# Reshaping an antibody against an HMA domain

An exposed phenylalanine marks this site on an HMA domain-containing protein from Actinomycetes, with prolines to one side and basic residues to the other.

Target: MSTVTLTTVPLTCPSCIATIERGLARRPGVDAVKVRFASNAVRVEYDPGKVTRDDLVADLDALGYPVRK

Starting antibody Fv: VH: QVQLQESGPGLVKPSETLSLTCTVSGYSISDVLGFGWIRQPPGKGLEWIGSIFPEGKTLYNPSLKTRVTISVDTSKNQFSLKLSSVTAADTAVYYCARILVTDDEETGDEYFALDIWGQGTMVTVSS VL: QSALTQPPSASGSPGQSVTISCTGTSSDDVDINYISWYQQHPGKAPKLMIYEVSKRPSGVPDRFSGSKSGNTASLTVSGLQAEDEADYYCSSFSISTGFVFGGGTKLTVL

Predicted complex (target, then binder):
């Protein structure tokens, strides 16, 4: 299992939390998703044999929350 | 010595807008992660009104959301509360407070607490 | 409506210990949302006594302690002193609700 924290564009509403957590949790290999509202960050626990960091970055972009760094 | 001080009219007529300012001294408002407004009706408990975070992000109590605006003026080191269409139910002591934000690197959780409070200002809604 | 339930009152004699409970509506809320505790003397602003369940801010005596078990958090005040007589509120935070406060507990020192 691997863990990554991805800093996104500003999270401006509470619905962002549910959208991101549910959106990323649908991908096979994602075990846990936690959104940090104040720090604009998403922490993901995942199986690197099933999903990559780049997959997660692309997923966030598709959800409307592009990663900044 | 970090201090927060509420200011504004102590008496507001029904249907008008309650407007309060919190002045921060002892550090720059841009150095913290958040500020909140809390109220307490006489003899009652505490009720969170809303908070403002960096980059203008706001969270409001769902029961008040349609009537509340919180804003920040970094040049004056102030943040403000506007509560529209007030009634007698809005009579309370109003506090501003600084939000302490911490996080747990292992779980990813963010934790929020109100670590510095103003002394409060009484606002009465009456004809 | 409060999602956090506190007893309305608690009491103890000087030198004794008292525990104030704060119970959430589900164990998921308590397990993922950390509780903070506030002390309020009459006519004064609340003061943060405990955050992240059990951490004390600088200047808070170590006779104030916090813990949790399941969906119940507890504030324990040991070595009770007259100045501990105050109202005590627990609070939690979530993005969907913001800060939620318990109804408060009036602590009387007998």
């Amino acid at each position: 299992m691997s863990t990554v924290t991805l800093t996104t564009v500003p999270l401006t509403c509470p619905s962002c939390i549910a959208t991101i957590e549910r959106g990323l949790a649908r991908r096979p290999g994602v075990d846990a998703v936690k959104v940090r509202f104040a720090s604009n960050a998403v922490r993901v626990e995942y199986d690197p044999g099933k999903v990559t960091r780049d997959d997660l970055v692309a997923d966030l972009d598709a959800l409307g929350y592009p990663v900044r760094k | 010595q970090v201090q927060l001080q509420e200011s504004g009219p102590g008496l507001v007529k029904p249907s008008e807008t309650l407007s309060l300012t919190c002045t921060v001294s002892g550090y720059s408002i841009s150095d913290v992660l958040g500020f909140g407004w809390i109220r307490q009706p006489p003899g009652k408990g505490l009720e969170w009104i809303g908070s403002i975070f960096p980059e203008g992000k706001t969270l409001y109590n769902p029961s008040l959301k349609t009537r509340v605006t919180i804003s920040v003026d970094t040049s004056k080191n102030q943040f403000s509360l506007k509560l529209s269409s007030v009634t007698a139910a809005d009579t309370a002591v109003y506090y501003c407070a600084r939000i302490l934000v911490t996080d747990d690197e292992e779980t990813g959780d963010e934790y929020f607490a109100l670590d510095i409070w103003g002394q409060g200002t009484m606002v009465t809604v009456s004809s | 409506q409060s999602a956090l339930t506190q007893p309305p009152s608690a009491s103890g004699s000087p030198g004794q210990s008292v525990t104030i409970s704060c119970t959430g509506t589900s164990s998921d809320d308590v397990d993922i949302n950390y509780i903070s505790w506030y002390q309020q003397h009459p006519g004064k602003a609340p003061k943060l006594m405990i955050y992240e369940v059990s951490k004390r801010p600088s200047g808070v005596p170590d006779r104030f302690s916090g813990s949790k078990s399941g969906n119940t958090a507890s504030l324990t005040v040991s070595g009770l002193q007259a100045e501990d007589e105050a109202d005590y509120y627990c609070s939690s935070f979530s993005i969907s609700t913001g800060f939620v406060f318990g109804g408060g507990t009036k602590l009387t020192v007998l």

Every structure and binding outcome here comes from computed models, not measurement. Antibody residues carry VH or VL and are numbered sequentially along each chain; all others are the target's. Each round mutates the template, the best design so far.

## Round 1: VH K57E + G108D + VL I95P

VH Lys57 touches Thr12 and hydrogen-bonds to Asn40 and the Phe37 backbone. VH Gly108 bonds through its backbone to Arg36, and VL Ile95 covers Pro14, Ile17 and Phe37. What do new acids and a proline do?

Computed binding goes down, with no reliable pose. Glutamate cannot donate lysine's hydrogen bonds, one possible cause.

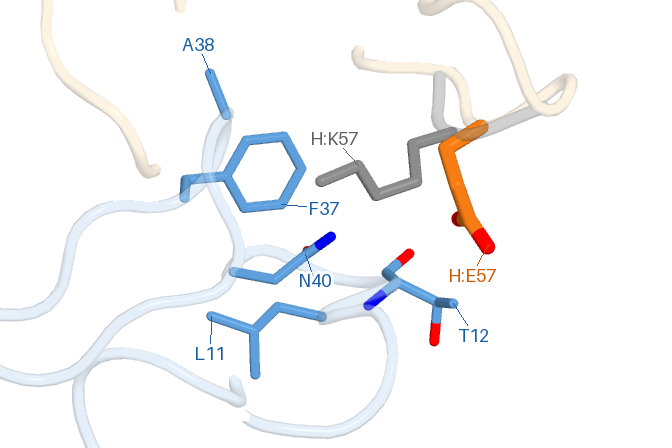
VH K57E, overlaid on the template pose near Thr12, Phe37 and Asn40, with the old side chain gray, the new orange and target residues blue. These views use one predicted model apiece and draw its polar contacts as dashes; the description keeps to bonds found in a majority of the models.

## Round 2: VH G108L + E110Y

VH Gly108 meets Arg36, while VH Glu110 hydrogen-bonds to the backbone from Phe37 to Ser39 and to the Ser39 side chain. Do larger residues fit?

The variant is a poorer predicted binder, and its placement is uncertain. Tyrosine probably cannot imitate a carboxylate gathering backbone amides.

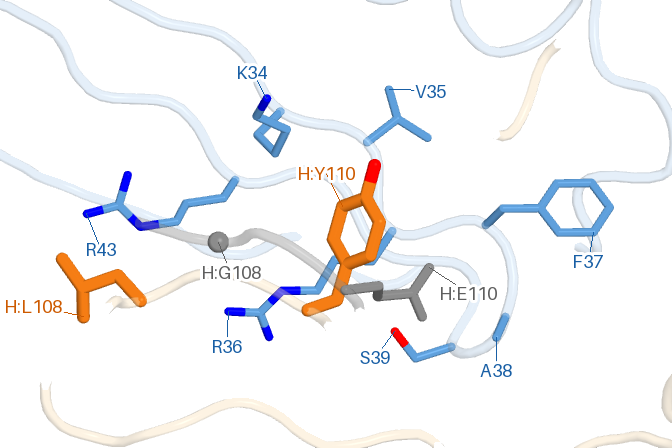
VH E110Y + G108L, overlaid on the template pose near Arg36 through Ser39.

## Round 3: VH E105W + E106D + G108D

VH Glu105 grazes Arg36 and Arg43; the backbones of VH Glu106 and VH Gly108 bond to Arg43 and Arg36, respectively. How do tryptophan and aspartates compare?

Computed binding is essentially unchanged. VH Trp105 lies against both arginines, perhaps offsetting the loss of those backbone bonds and of VH Glu110's bonds to Ser39.

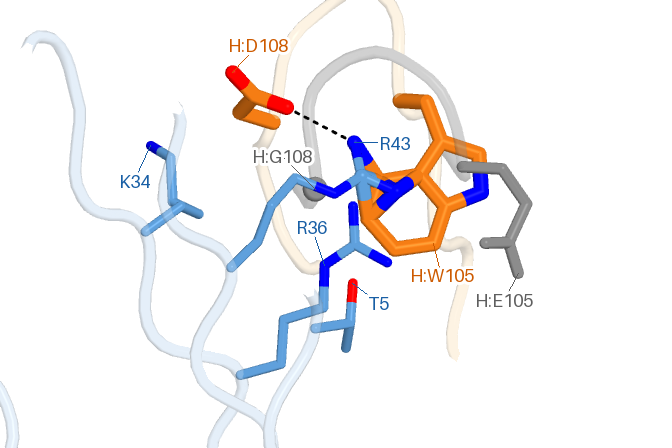
VH E105W + G108D near Lys34, Arg36 and Arg43.

## Round 4: VH F53V + T107V + D109N

VH Phe53 rests on Phe37, VH Thr107 brushes Lys34 and Arg43, and VH Asp109 forms a salt bridge with Lys34. What follows from valines and a neutral amide?

A weaker binder is expected, without a trustworthy pose. Losing the ring or the charge could be responsible.

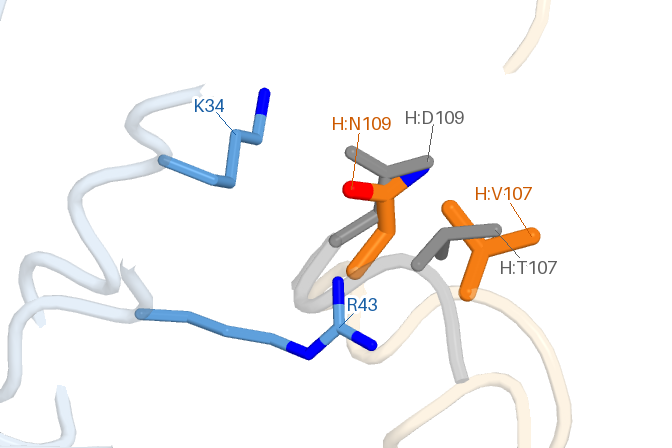
VH D109N + T107V near Lys34 and Arg43.

## Round 5: VH F112Y + VL I95V

VH Phe112 contacts Ala38, and VL Ile95 sits on Pro14, Ile17 and Phe37. What does adding a hydroxyl and trimming a methyl do?

The pair is expected to enhance affinity and becomes the template. VL Val95 keeps the same partners, while VH Tyr112 adds a hydrogen bond to the Ala38 backbone, a plausible source of the gain.

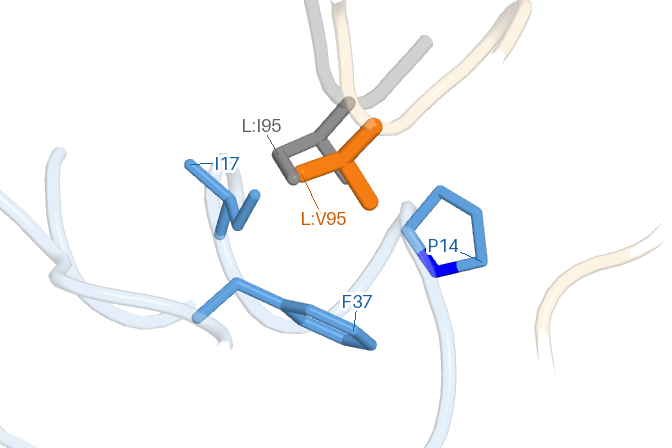
VL I95V beside Pro14, Ile17 and Phe37.

## Round 6: VH D103E + VL S96N

VH Asp103 forms a salt bridge with Arg36; VL Ser96 skims Pro14. Does extra reach matter?

The prediction is about level, so the template stays. VH Glu103 keeps the bridge and bonds to Ser39, while VL Asn96 remains peripheral.

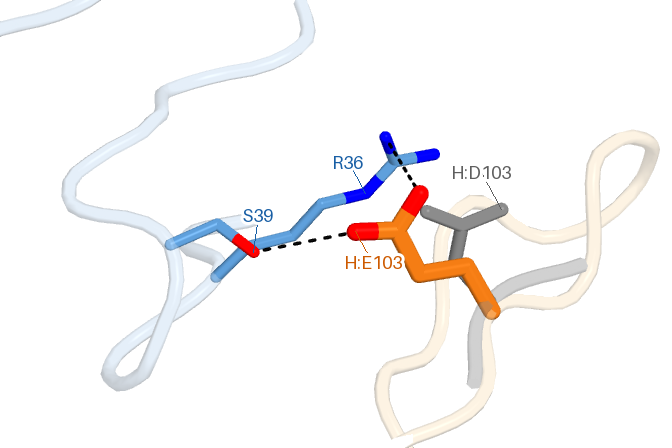
VH D103E beside Arg36 and Ser39.

## Round 7: VH F53Y + D109W + VL Y34F

VH Phe53 contacts Phe37 and Ala38, VH Asp109 pairs with Lys34, and VL Tyr34 has no stable partner. How do these aromatic replacements fare?

Computed binding goes up, and all are kept. VH Tyr53 preserves its contacts, VH Trp109 lies against Lys34, and the VH Thr107 backbone bonds to that lysine. VH Glu55 trades an Arg68 salt bridge for an Asn40 hydrogen bond. A broad ring may suit lysine's long side chain, though no mutation is isolated.

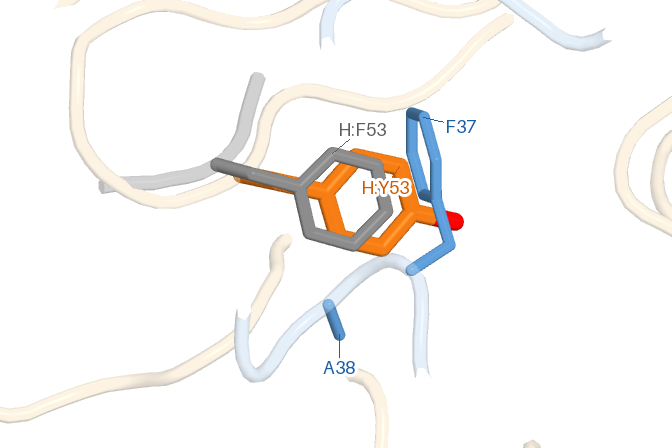
VH F53Y beside Phe37 and Ala38.

## Round 8: VH D103E + D104N

In this template, VH Asp103 only leans on Arg36, and VH Asp104 makes no lasting contact. What about lengthening one and neutralizing the other?

The variant comes out ahead in the prediction and is carried forward. VH Glu103 gains an Arg36 salt bridge and a Ser39 hydrogen bond. Since D103E accompanied no gain in round 6, context or VH Asn104, still without a contact, may matter.

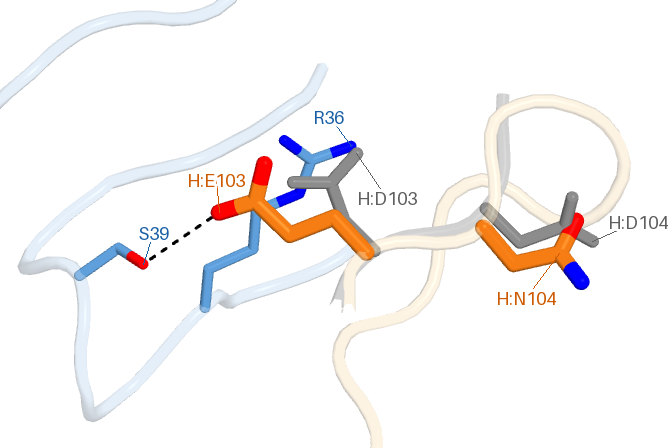
VH D103E + D104N with Arg36 and Ser39.

## Round 9: VH G34T + E55D + VL S94T

VH Glu55 touches Pro10 and hydrogen-bonds to Asn40; VH Gly34 and VL Ser94 lack steady target contacts. What do threonines and a shorter acid change?

This is a better predicted binder and the new template. VH Asp55 keeps both partners and the threonines add none, so the contacts leave the gain unexplained.

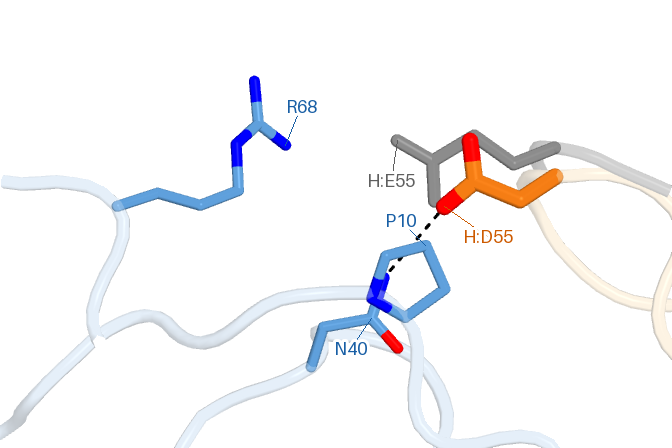
VH E55D near Pro10, Asn40 and Arg68.

## Round 10: VH D55F + E105A

VH Asp55 engages Pro10 and Asn40, while VH Glu105 grazes Arg43. Can nonpolar residues stand in?

These mutations are expected to reduce affinity. VH Ala105 still grazes Arg43 and VH Phe55 touches Pro10, but the Asn40 bond disappears, the likely cost.

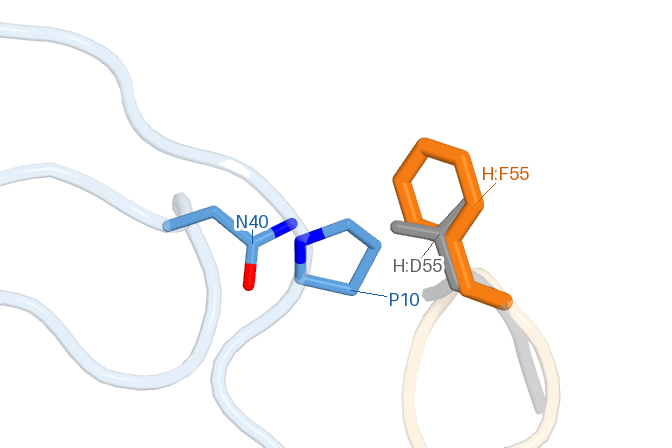
VH D55F beside Pro10 and Asn40.

## Round 11: VH Y112F + VL S96Y

VH Tyr112 bonds to the Ala38 backbone, and VL Ser96 just reaches Pro14. What if the first loses its hydroxyl and the second gains a ring?

The design falls behind in the prediction. The Ala38 bond vanishes, and VL Tyr96 takes over Pro14 from VL Val95. Either change could hurt.

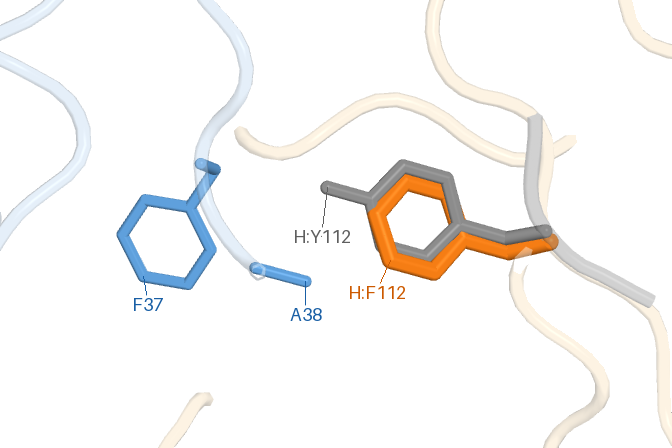
VH Y112F beside Phe37 and Ala38.

## Round 12: VH L59N + VL V95A

VH Leu59 and VL Val95 both cover Pro14 and Phe37, with the valine also on Ile17. How do a polar residue and a smaller one perform?

Computed binding drops sharply. VH Asn59 loses steady contact and VL Ala95 lets go of Pro14, suggesting that this greasy patch needs nonpolar cover.

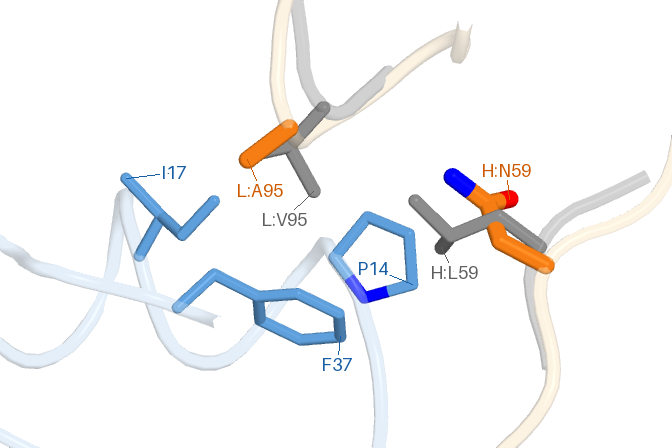
VL V95A + VH L59N near Pro14, Ile17 and Phe37.

## Round 13: VH W109D + Y112F + VL V95I

VH Trp109 rests on Lys34, VH Tyr112 bonds to Ala38, and VL Val95 covers the hydrophobic patch. What happens when the starting residues return?

A much weaker binder is expected. The Lys34 salt bridge returns and VL Ile95 keeps valine's partners, but the Ala38 bond and VH Glu110's bond to the Ser39 side chain go. The bridge apparently cannot compensate.

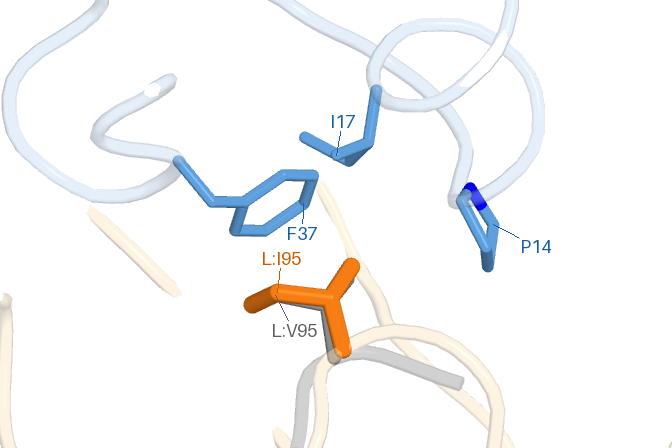
VL V95I beside Pro14, Ile17 and Phe37.

## Round 14: VH K57R + G108D + E110Y

VH Lys57 bonds to Asn40 and the Leu11 and Phe37 backbones, VH Gly108 to Arg36, and VH Glu110 along Phe37 to Ser39. Is there room for bulkier replacements?

Computed binding falls steeply, leaving no dependable pose. G108D was tolerated in round 3, so suspicion rests more on the arginine or tyrosine.

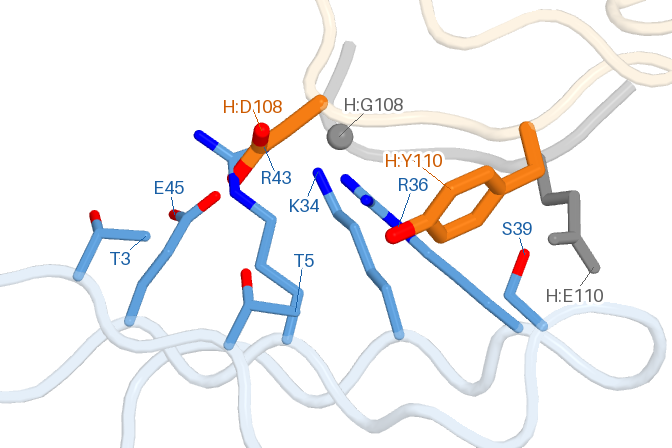
VH E110Y + G108D, overlaid on the template pose near Lys34, Arg36, Ser39 and Arg43.

## Round 15: VH E105L + VL V95L

VH Glu105 brushes Arg43, and VL Val95 spans Pro14, Ile17 and Phe37. Does leucine suit these places?

The result is a far poorer predicted binder. VH Leu105 has no stable contact, and VL Leu95 misses Pro14. Branching near the backbone, as in valine and isoleucine, may fit this patch better.

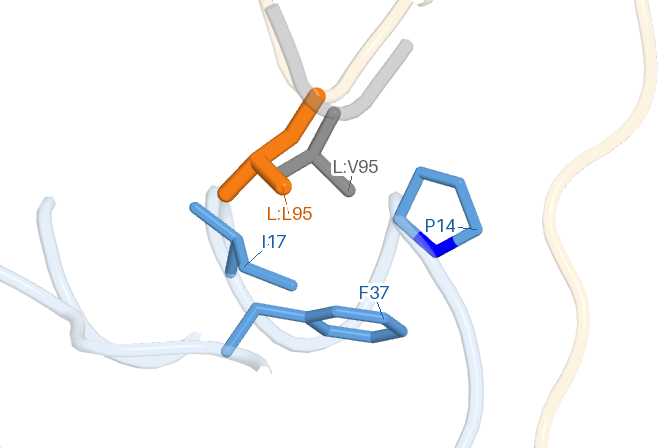
VL V95L beside Pro14, Ile17 and Phe37.

## Round 16: VH L33Y + P54N + VL S96N

VH Leu33 lacks a steady partner, VH Pro54 skims Ala38, and VL Ser96 skims Pro14. What do more polar residues do here?

Predicted affinity hardly moves, and the template stays. VH Tyr53 picks up Ala38, but the new residues make little or no contact, probably explaining the tolerance.

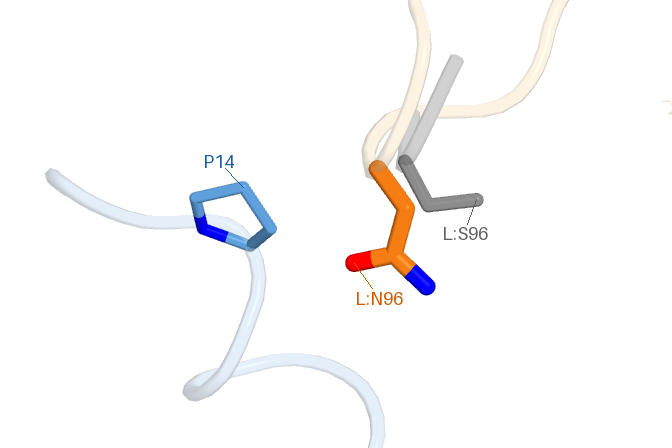
VL S96N beside Pro14.

## Round 17: VH Y53M + L59F + E105V

VH Tyr53 and VH Leu59 flank Phe37, the leucine also touching Pro14; VH Glu105 grazes Arg43. Will other hydrophobic shapes serve?

The variant comes out far behind in the prediction, with no credible pose. Shape around Phe37 may matter as much as greasiness.

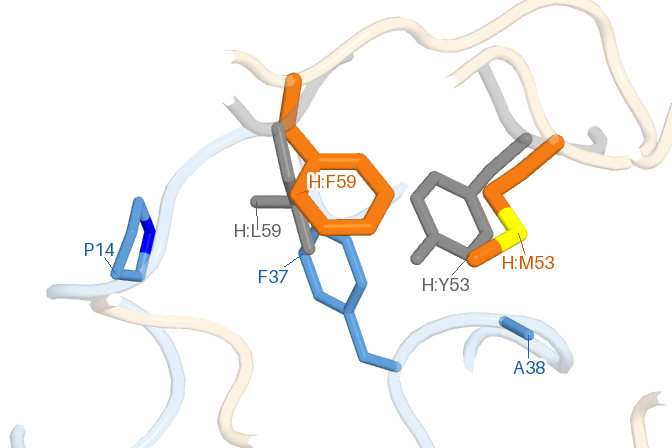
VH L59F + Y53M near Pro14, Phe37 and Ala38.

## Round 18: VH D55S + G108A

VH Asp55 meets Pro10 and bonds to Asn40, and the VH Gly108 backbone bonds to Arg36. How do serine and alanine compare?

They are expected to reduce affinity greatly. VH Ala108 keeps its bond and touches Arg43, while VH Ser55 loses Asn40. That loss echoes round 10, although alanine could also strain the loop.

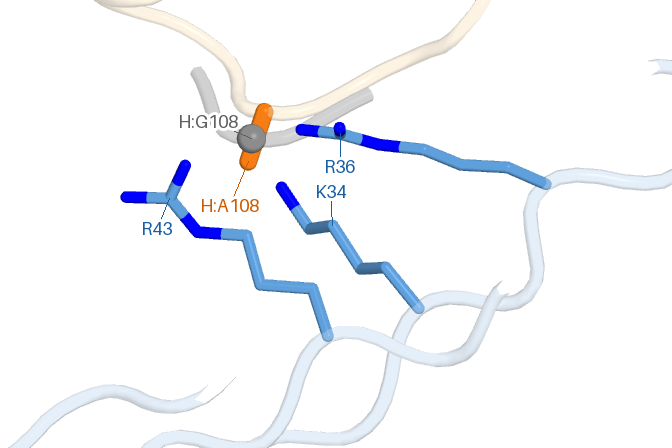
VH G108A near Lys34, Arg36 and Arg43.

## What this target wants

The best design is the round 9 template, carrying VH G34T + F53Y + E55D + D103E + D104N + D109W + F112Y and VL Y34F + S94T + I95V. It is predicted to bind far better than the start, with a moderately confident interface.

Final design: VH: QVQLQESGPGLVKPSETLSLTCTVSGYSISDVLTFGWIRQPPGKGLEWIGSIYPDGKTLYNPSLKTRVTISVDTSKNQFSLKLSSVTAADTAVYYCARILVTENEETGWEYYALDIWGQGTMVTVSS VL: QSALTQPPSASGSPGQSVTISCTGTSSDDVDINFISWYQQHPGKAPKLMIYEVSKRPSGVPDRFSGSKSGNTASLTVSGLQAEDEADYYCSSFTVSTGFVFGGGTKLTVL

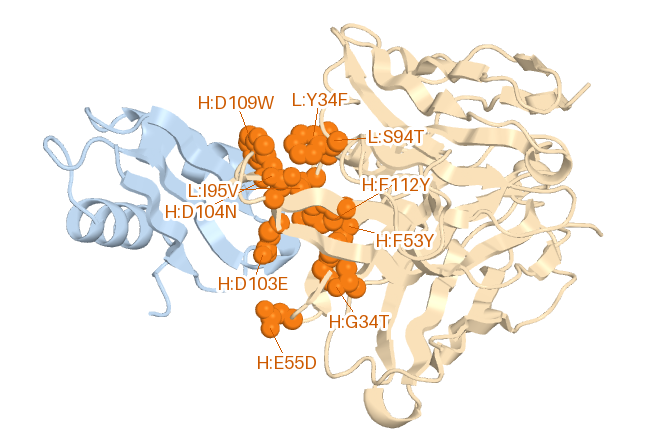
The final complex, with the target pale blue, the binder pale orange and mutated side chains as orange spheres.

Because mutations came in groups, individual preferences are inferences. The predictions favor close-fitting cover for Pro14, Ile17 and Phe37: an aromatic ring at VH 53, leucine at VH 59 and valine at VL 95. They favor an acid at VH 55 and lysine at VH 57 for Asn40, and VH Glu110 and VH Tyr112 for the exposed backbone around Ala38. On the basic side, they favor VH Trp109 against Lys34, VH Glu103 reaching Arg36 and Ser39, and glycine retained at VH 108.

They argue against losing the Asn40 or Ala38 hydrogen bonds, putting tyrosine at VH 110, or uncovering Pro14.